Scientist: How does a small helical binder hold a site that mixes greasy side chains, charges and exposed backbone, spread over helices and loops? The target is the bacterial general stress protein CsbD.

Its sequence is: MNWDTIQGNWKQLTGRAKQQWGKLTDDDLTQVAGHRDQLAGKIQERYGIAKDEAEEQLKAWEKSSDDSWLNITTDAEHAQKPRR

The starting minibinder, of 65 residues, is: SMRDARILRELQDRVRRLRREGELGKVEIRRIIREGIRRGLSPASIRRLKAHAKRLHDELMAERQ

Colleague: Each trial compares one substitution in the binder with the incumbent, the best design so far. All structures and binding effects are computed, and none is tested by experiment.

Scientist: What does R to H at position 30, in helix 2, do?

Colleague: It scores level with the incumbent, so R30 stays. Both side chains lie against target I72, but histidine drops the hydrogen bond to the backbone of target W69, at no evident net cost.

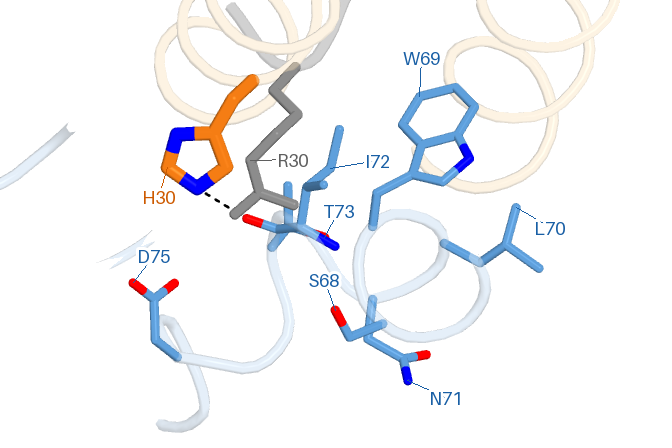
R to H at position 30 near target W69 and I72, with the old side chain gray, the new one orange and target residues blue. Throughout, dashed lines are the polar contacts of just the one model drawn; only those that persist from model to model count as bonds in the text.

Scientist: And K to F at position 26, in the same helix?

Colleague: That is a predicted loss. The backbone hydrogen bonds to target Q19 and Q20 survive, and the ring adds packing against Q19 and I72. The salt bridge to target D66 disappears, however, and probably outweighs the added contact.

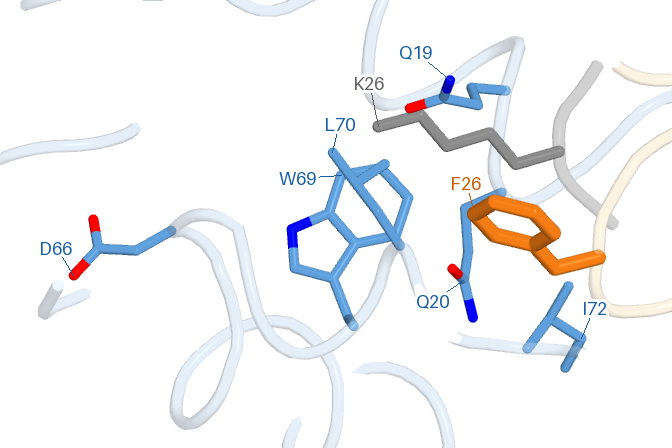
K to F at position 26, with target Q19, Q20, D66, W69 and I72.

Scientist: What about D to E at position 58, in helix 3?

Colleague: The calculation is indifferent, and D58 remains. Neither acid makes lasting contact with the target.

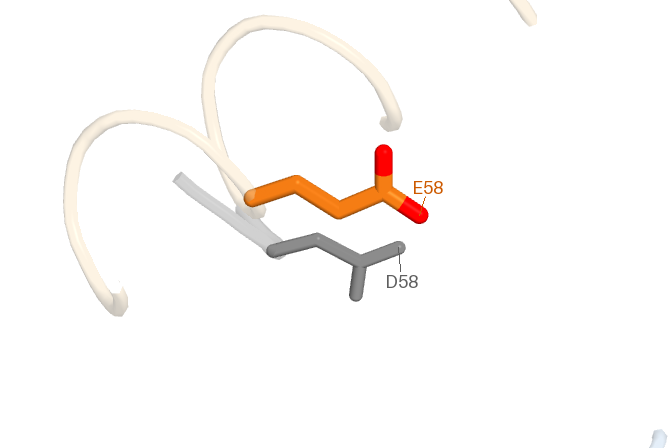
D to E at position 58, with no target residue near enough to draw.

Scientist: How does K to H at position 50, also in helix 3, fare?

Colleague: It is strongly disfavored by the calculation. Lysine donates a hydrogen bond to the backbone of target L70. The shorter histidine may not reach, but the variant cannot be placed reliably, so that is only an inference.

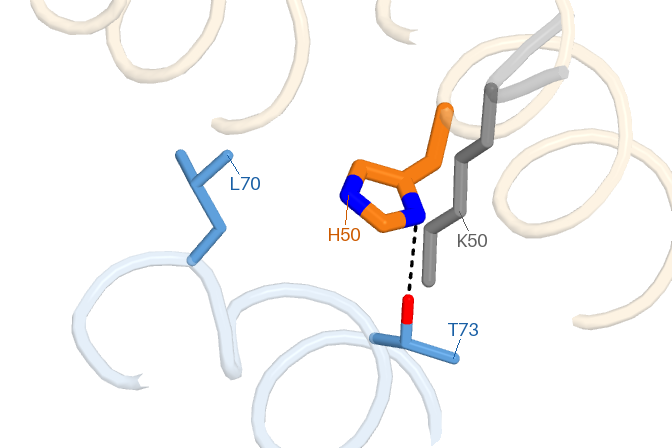
K to H at position 50, with target L70 and T73.

Scientist: And I to V at position 29, in helix 2?

Colleague: Little change is predicted, and I29 stays. Valine, one carbon smaller, still meets target W69, although binder H57 loses its hydrogen bond to the backbone of target Q19.

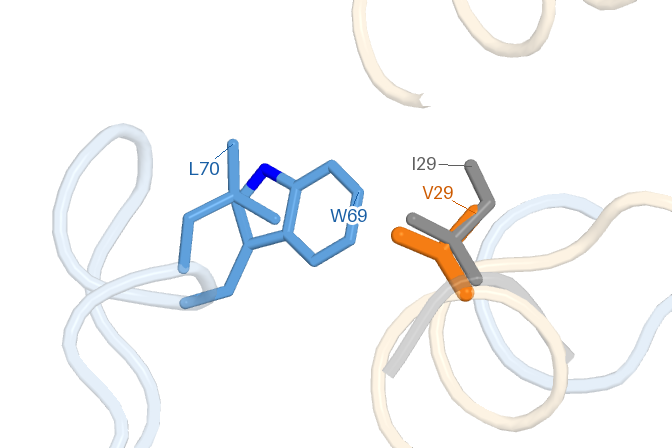
I to V at position 29, with target W69 and L70.

Scientist: What comes of K to F at position 54, in helix 3?

Colleague: It is expected to hurt. Lysine rests against target L70, whereas phenylalanine meets target R83. Binder I29 and I33 also lose touch with target W69 and I72, respectively, suggesting that the ring unsettles the fit along this loop.

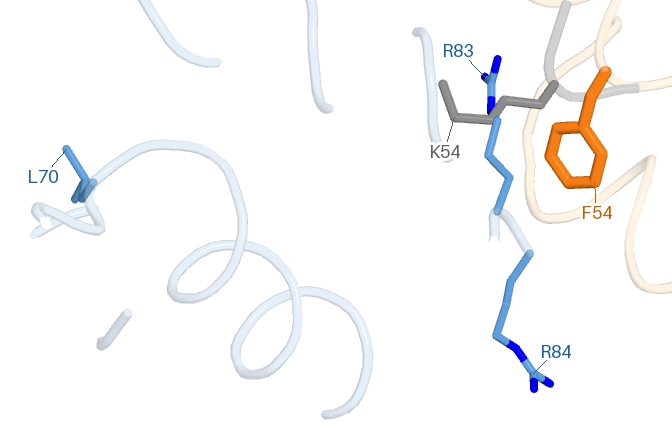
K to F at position 54, with target L70 and R83.

Scientist: And V to F at position 27, in helix 2?

Colleague: It scores below the incumbent. The backbone hydrogen bond to target Q20 holds, as does contact with W21 and Q57, but packing shifts from target Q20 to Y47. Binder H57 loses its bond to target Q19, though that also happens with V29 and so hardly explains the loss alone.

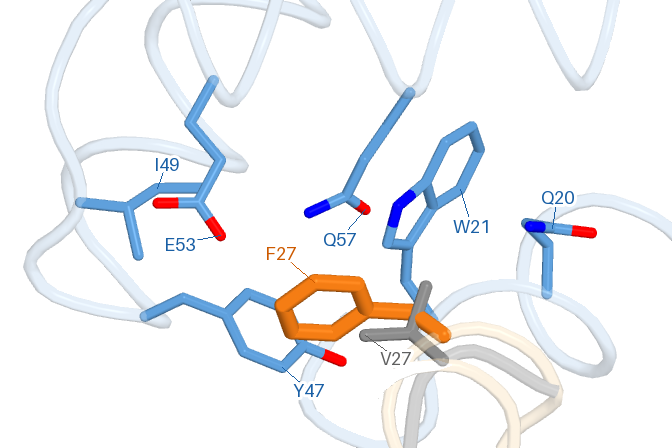
V to F at position 27, with target Q20, W21, Y47 and Q57.

Scientist: What about R to K at position 34, farther along helix 2?

Colleague: The prediction is essentially a tie, leaving R34 in place. Either long, positive side chain can lean on target I72.

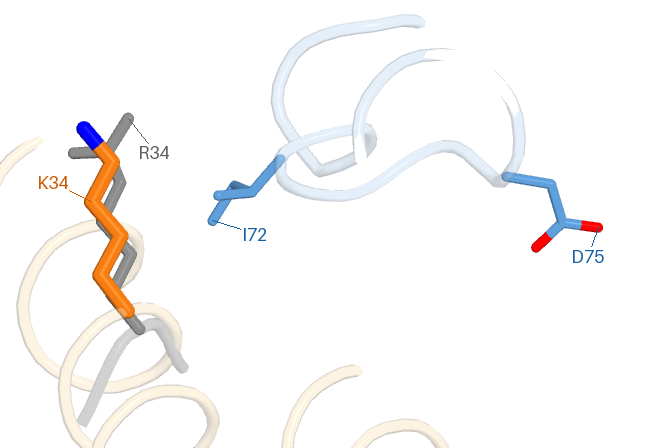
R to K at position 34, with target I72 and D75.

Scientist: How about R to Q at position 30?

Colleague: This is a predicted gain, and Q30 joins the incumbent. Glutamine keeps the hydrogen bond to the backbone of target W69 and the contact with I72, and now packs against W69 too. The shorter, neutral amide seems to sit more snugly on the loop.

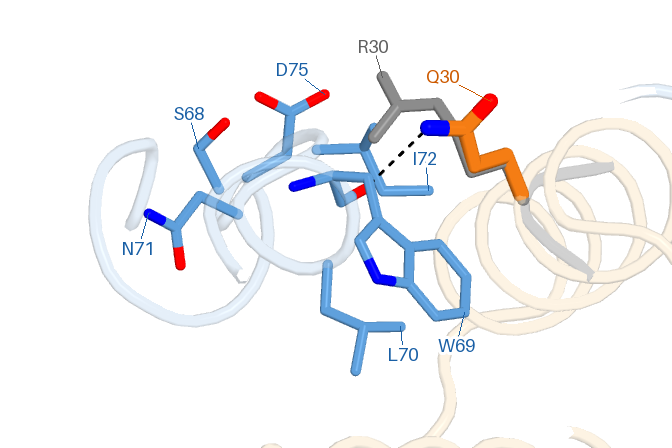
R to Q at position 30, with target W69, L70 and I72.

Scientist: And Q to W at position 30?

Colleague: The calculation disfavors it. Tryptophan touches target I72 but gives up both the bond and the packing with W69. Other contacts rearrange, and binder K50 loses its bond to target L70. The bulky ring may displace the loop's backbone.

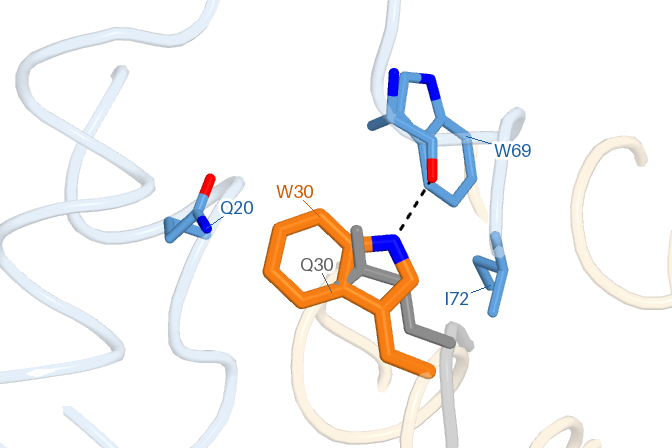
Q to W at position 30, with target Q20, W69 and I72.

Scientist: What does K to I at position 50 do?

Colleague: It brings a predicted loss. Isoleucine's side chain cannot hydrogen bond to target L70 and meets T73 instead. The binder shifts, and its Q30 loses the bond to target W69, which suggests that lysine helps keep the loop aligned.

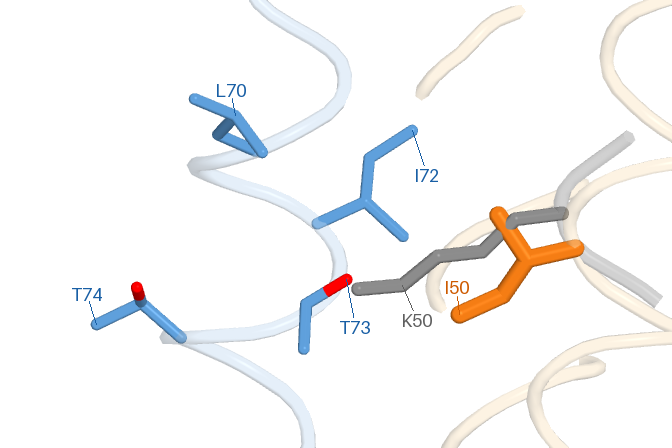
K to I at position 50, with target L70, I72 and T73.

Scientist: What about E to R at position 23, in the binder loop before helix 2?

Colleague: It scores far below the incumbent. Glutamate forms a salt bridge with target K23, and arginine would bring like charges together. Repulsion is plausible, though no dependable binding arrangement emerges to show it.

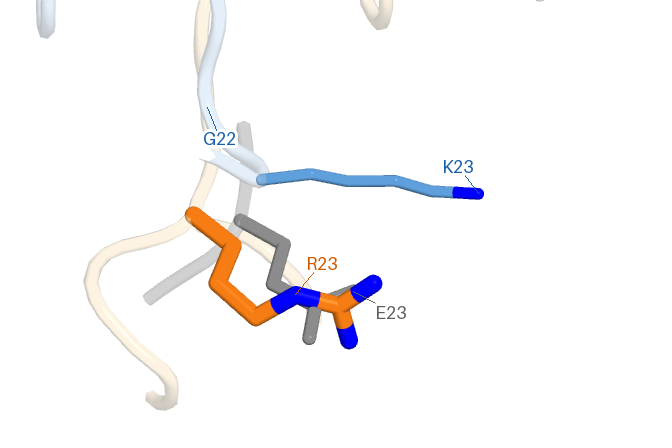
E to R at position 23, with target G22 and K23.

Scientist: And E to G at position 23?

Colleague: A large loss is predicted. The salt bridge goes, and glycine only grazes target G22. Removing the acid may be costly even without repulsion, and glycine could also loosen the binder's loop.

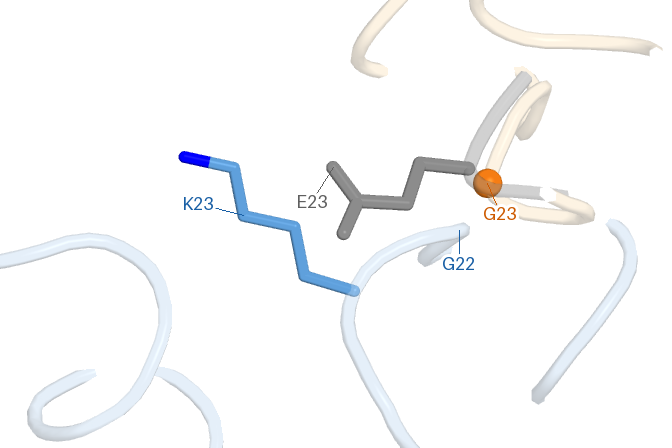
E to G at position 23, with target G22 and K23.

Scientist: How does E to D at position 23 fare?

Colleague: It is expected to hurt, though less severely. Aspartate keeps the charge but misses target K23 and merely brushes G22. A new contact between binder I37 and target T74 does not compensate. Reach apparently matters alongside charge.

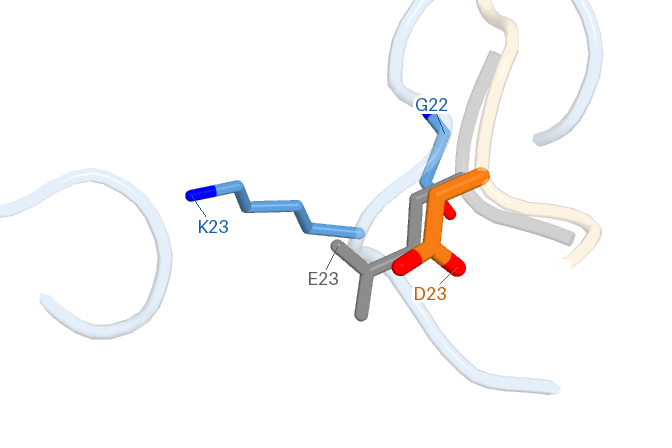
E to D at position 23, with target G22 and K23.

Scientist: What comes of E to K at position 28, in helix 2?

Colleague: The calculation disfavors it heavily. Glutamate hydrogen bonds to target Y47 and the backbone of target G22, while the lysine variant has no trustworthy placement. Lysine's side chain cannot accept those bonds, which is the likely cause.

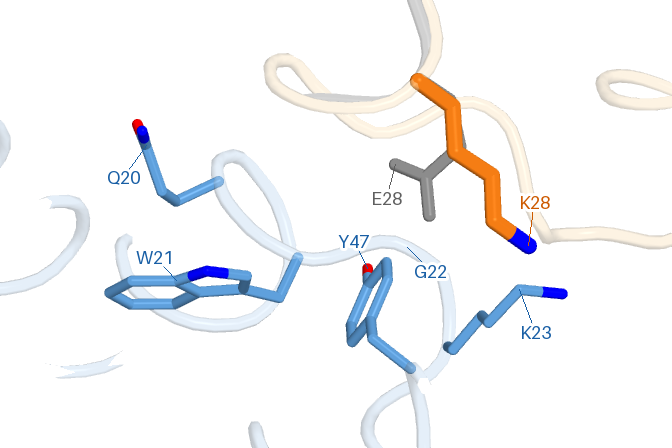
E to K at position 28, laid onto the earlier design's pose, with target G22, K23 and Y47.

Scientist: And K to M at position 50?

Colleague: That is a large predicted loss. Methionine still lies against target L70 but makes no hydrogen bond, and new contacts from binder K54 and H57 to target W69 fail to offset the change. With length nearly preserved, this points to lysine's charged tip as the important part.

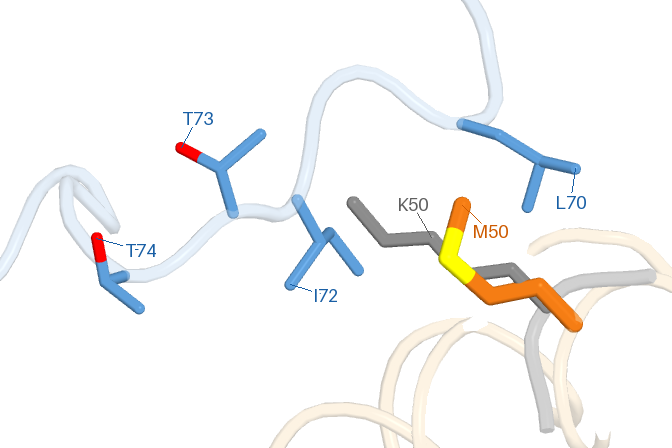
K to M at position 50, with target L70, I72 and T73.

Scientist: What about H to L at position 57, in helix 3?

Colleague: It is strongly favored by the calculation, and L57 is carried forward. Leucine gives up the hydrogen bond to the backbone of target Q19, stays against that residue and adds contact with target W69. A nonpolar side chain beside the tryptophan is probably worth more than the bond.

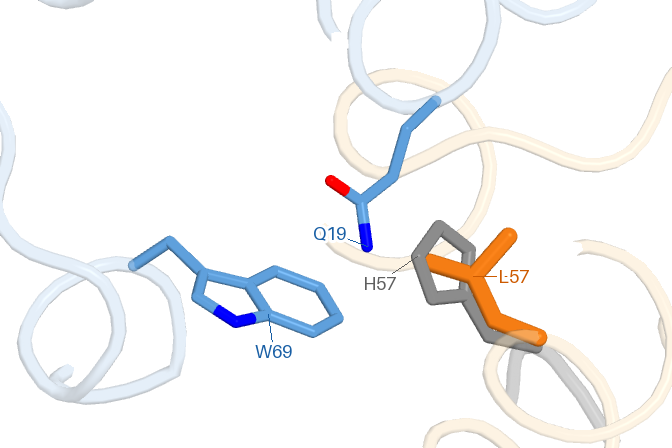
H to L at position 57, with target Q19 and W69.

Scientist: And V to F at position 27, on this incumbent?

Colleague: It scores about even, so V27 stays. The ring keeps the contacts with target W21, Y47 and Q57 and loses packing on Q20, while the backbone bond holds. Binder G22 gains a backbone hydrogen bond to target K18, which binder R64 now also touches. The earlier penalty is gone, but positions 30 and 57 both differ, so neither can be singled out.

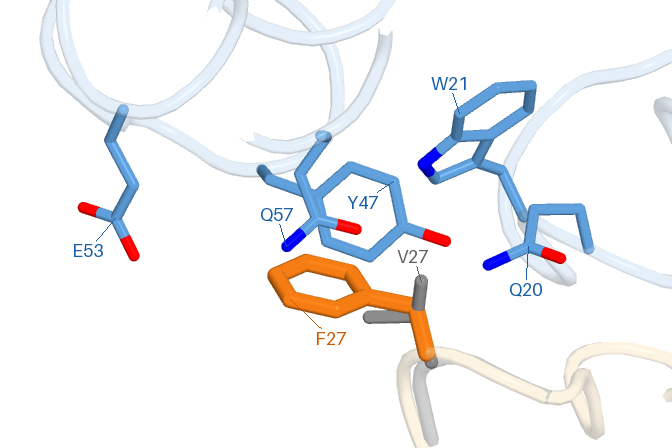
V to F at position 27, with target Q20, W21, Y47 and Q57.

Scientist: Which design is best overall?

Colleague: The one with R to Q at position 30 and H to L at position 57. It scores far above the start, and its interface is modelled with confidence.

Its sequence is: SMRDARILRELQDRVRRLRREGELGKVEIQRIIREGIRRGLSPASIRRLKAHAKRLLDELMAERQ

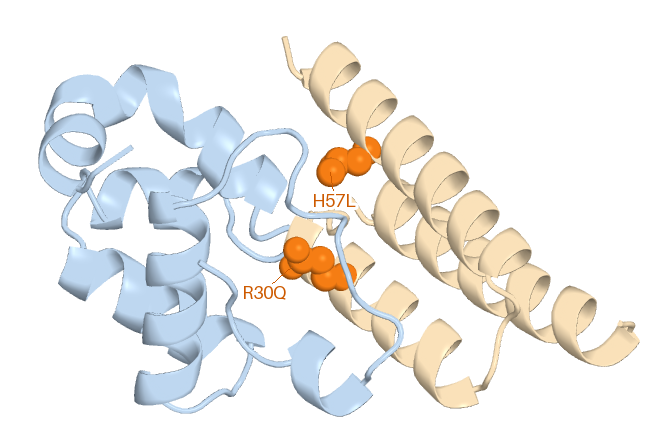
The whole final complex, with the target pale blue, the binder pale orange and side chains that differ from the start as orange spheres.

Scientist: So what does this target want from a binder?

Colleague: The predictions favor well-placed polar anchors. Binder E23 supplies an acid long enough to reach target K23, and binder E28 accepts hydrogen bonds from target G22 and Y47. Binder Q30 and K50 donate bonds to the backbone of target W69 and L70. Binder K26 and V27 bond backbone to backbone at target Q19 and Q20.

They also favor nonpolar cover for the target's loop, with binder I29 and L57 on W69 and binder I33 on I72. Conservative substitutions at binder positions 29, 34 and 58 look neutral. The predictions argue against reversing the charge at 23 or 28, shortening the side chain at 23, or replacing the lysine at 50. Large aromatics are disfavored at 26, 30 and 54, and phenylalanine is at best neutral at 27.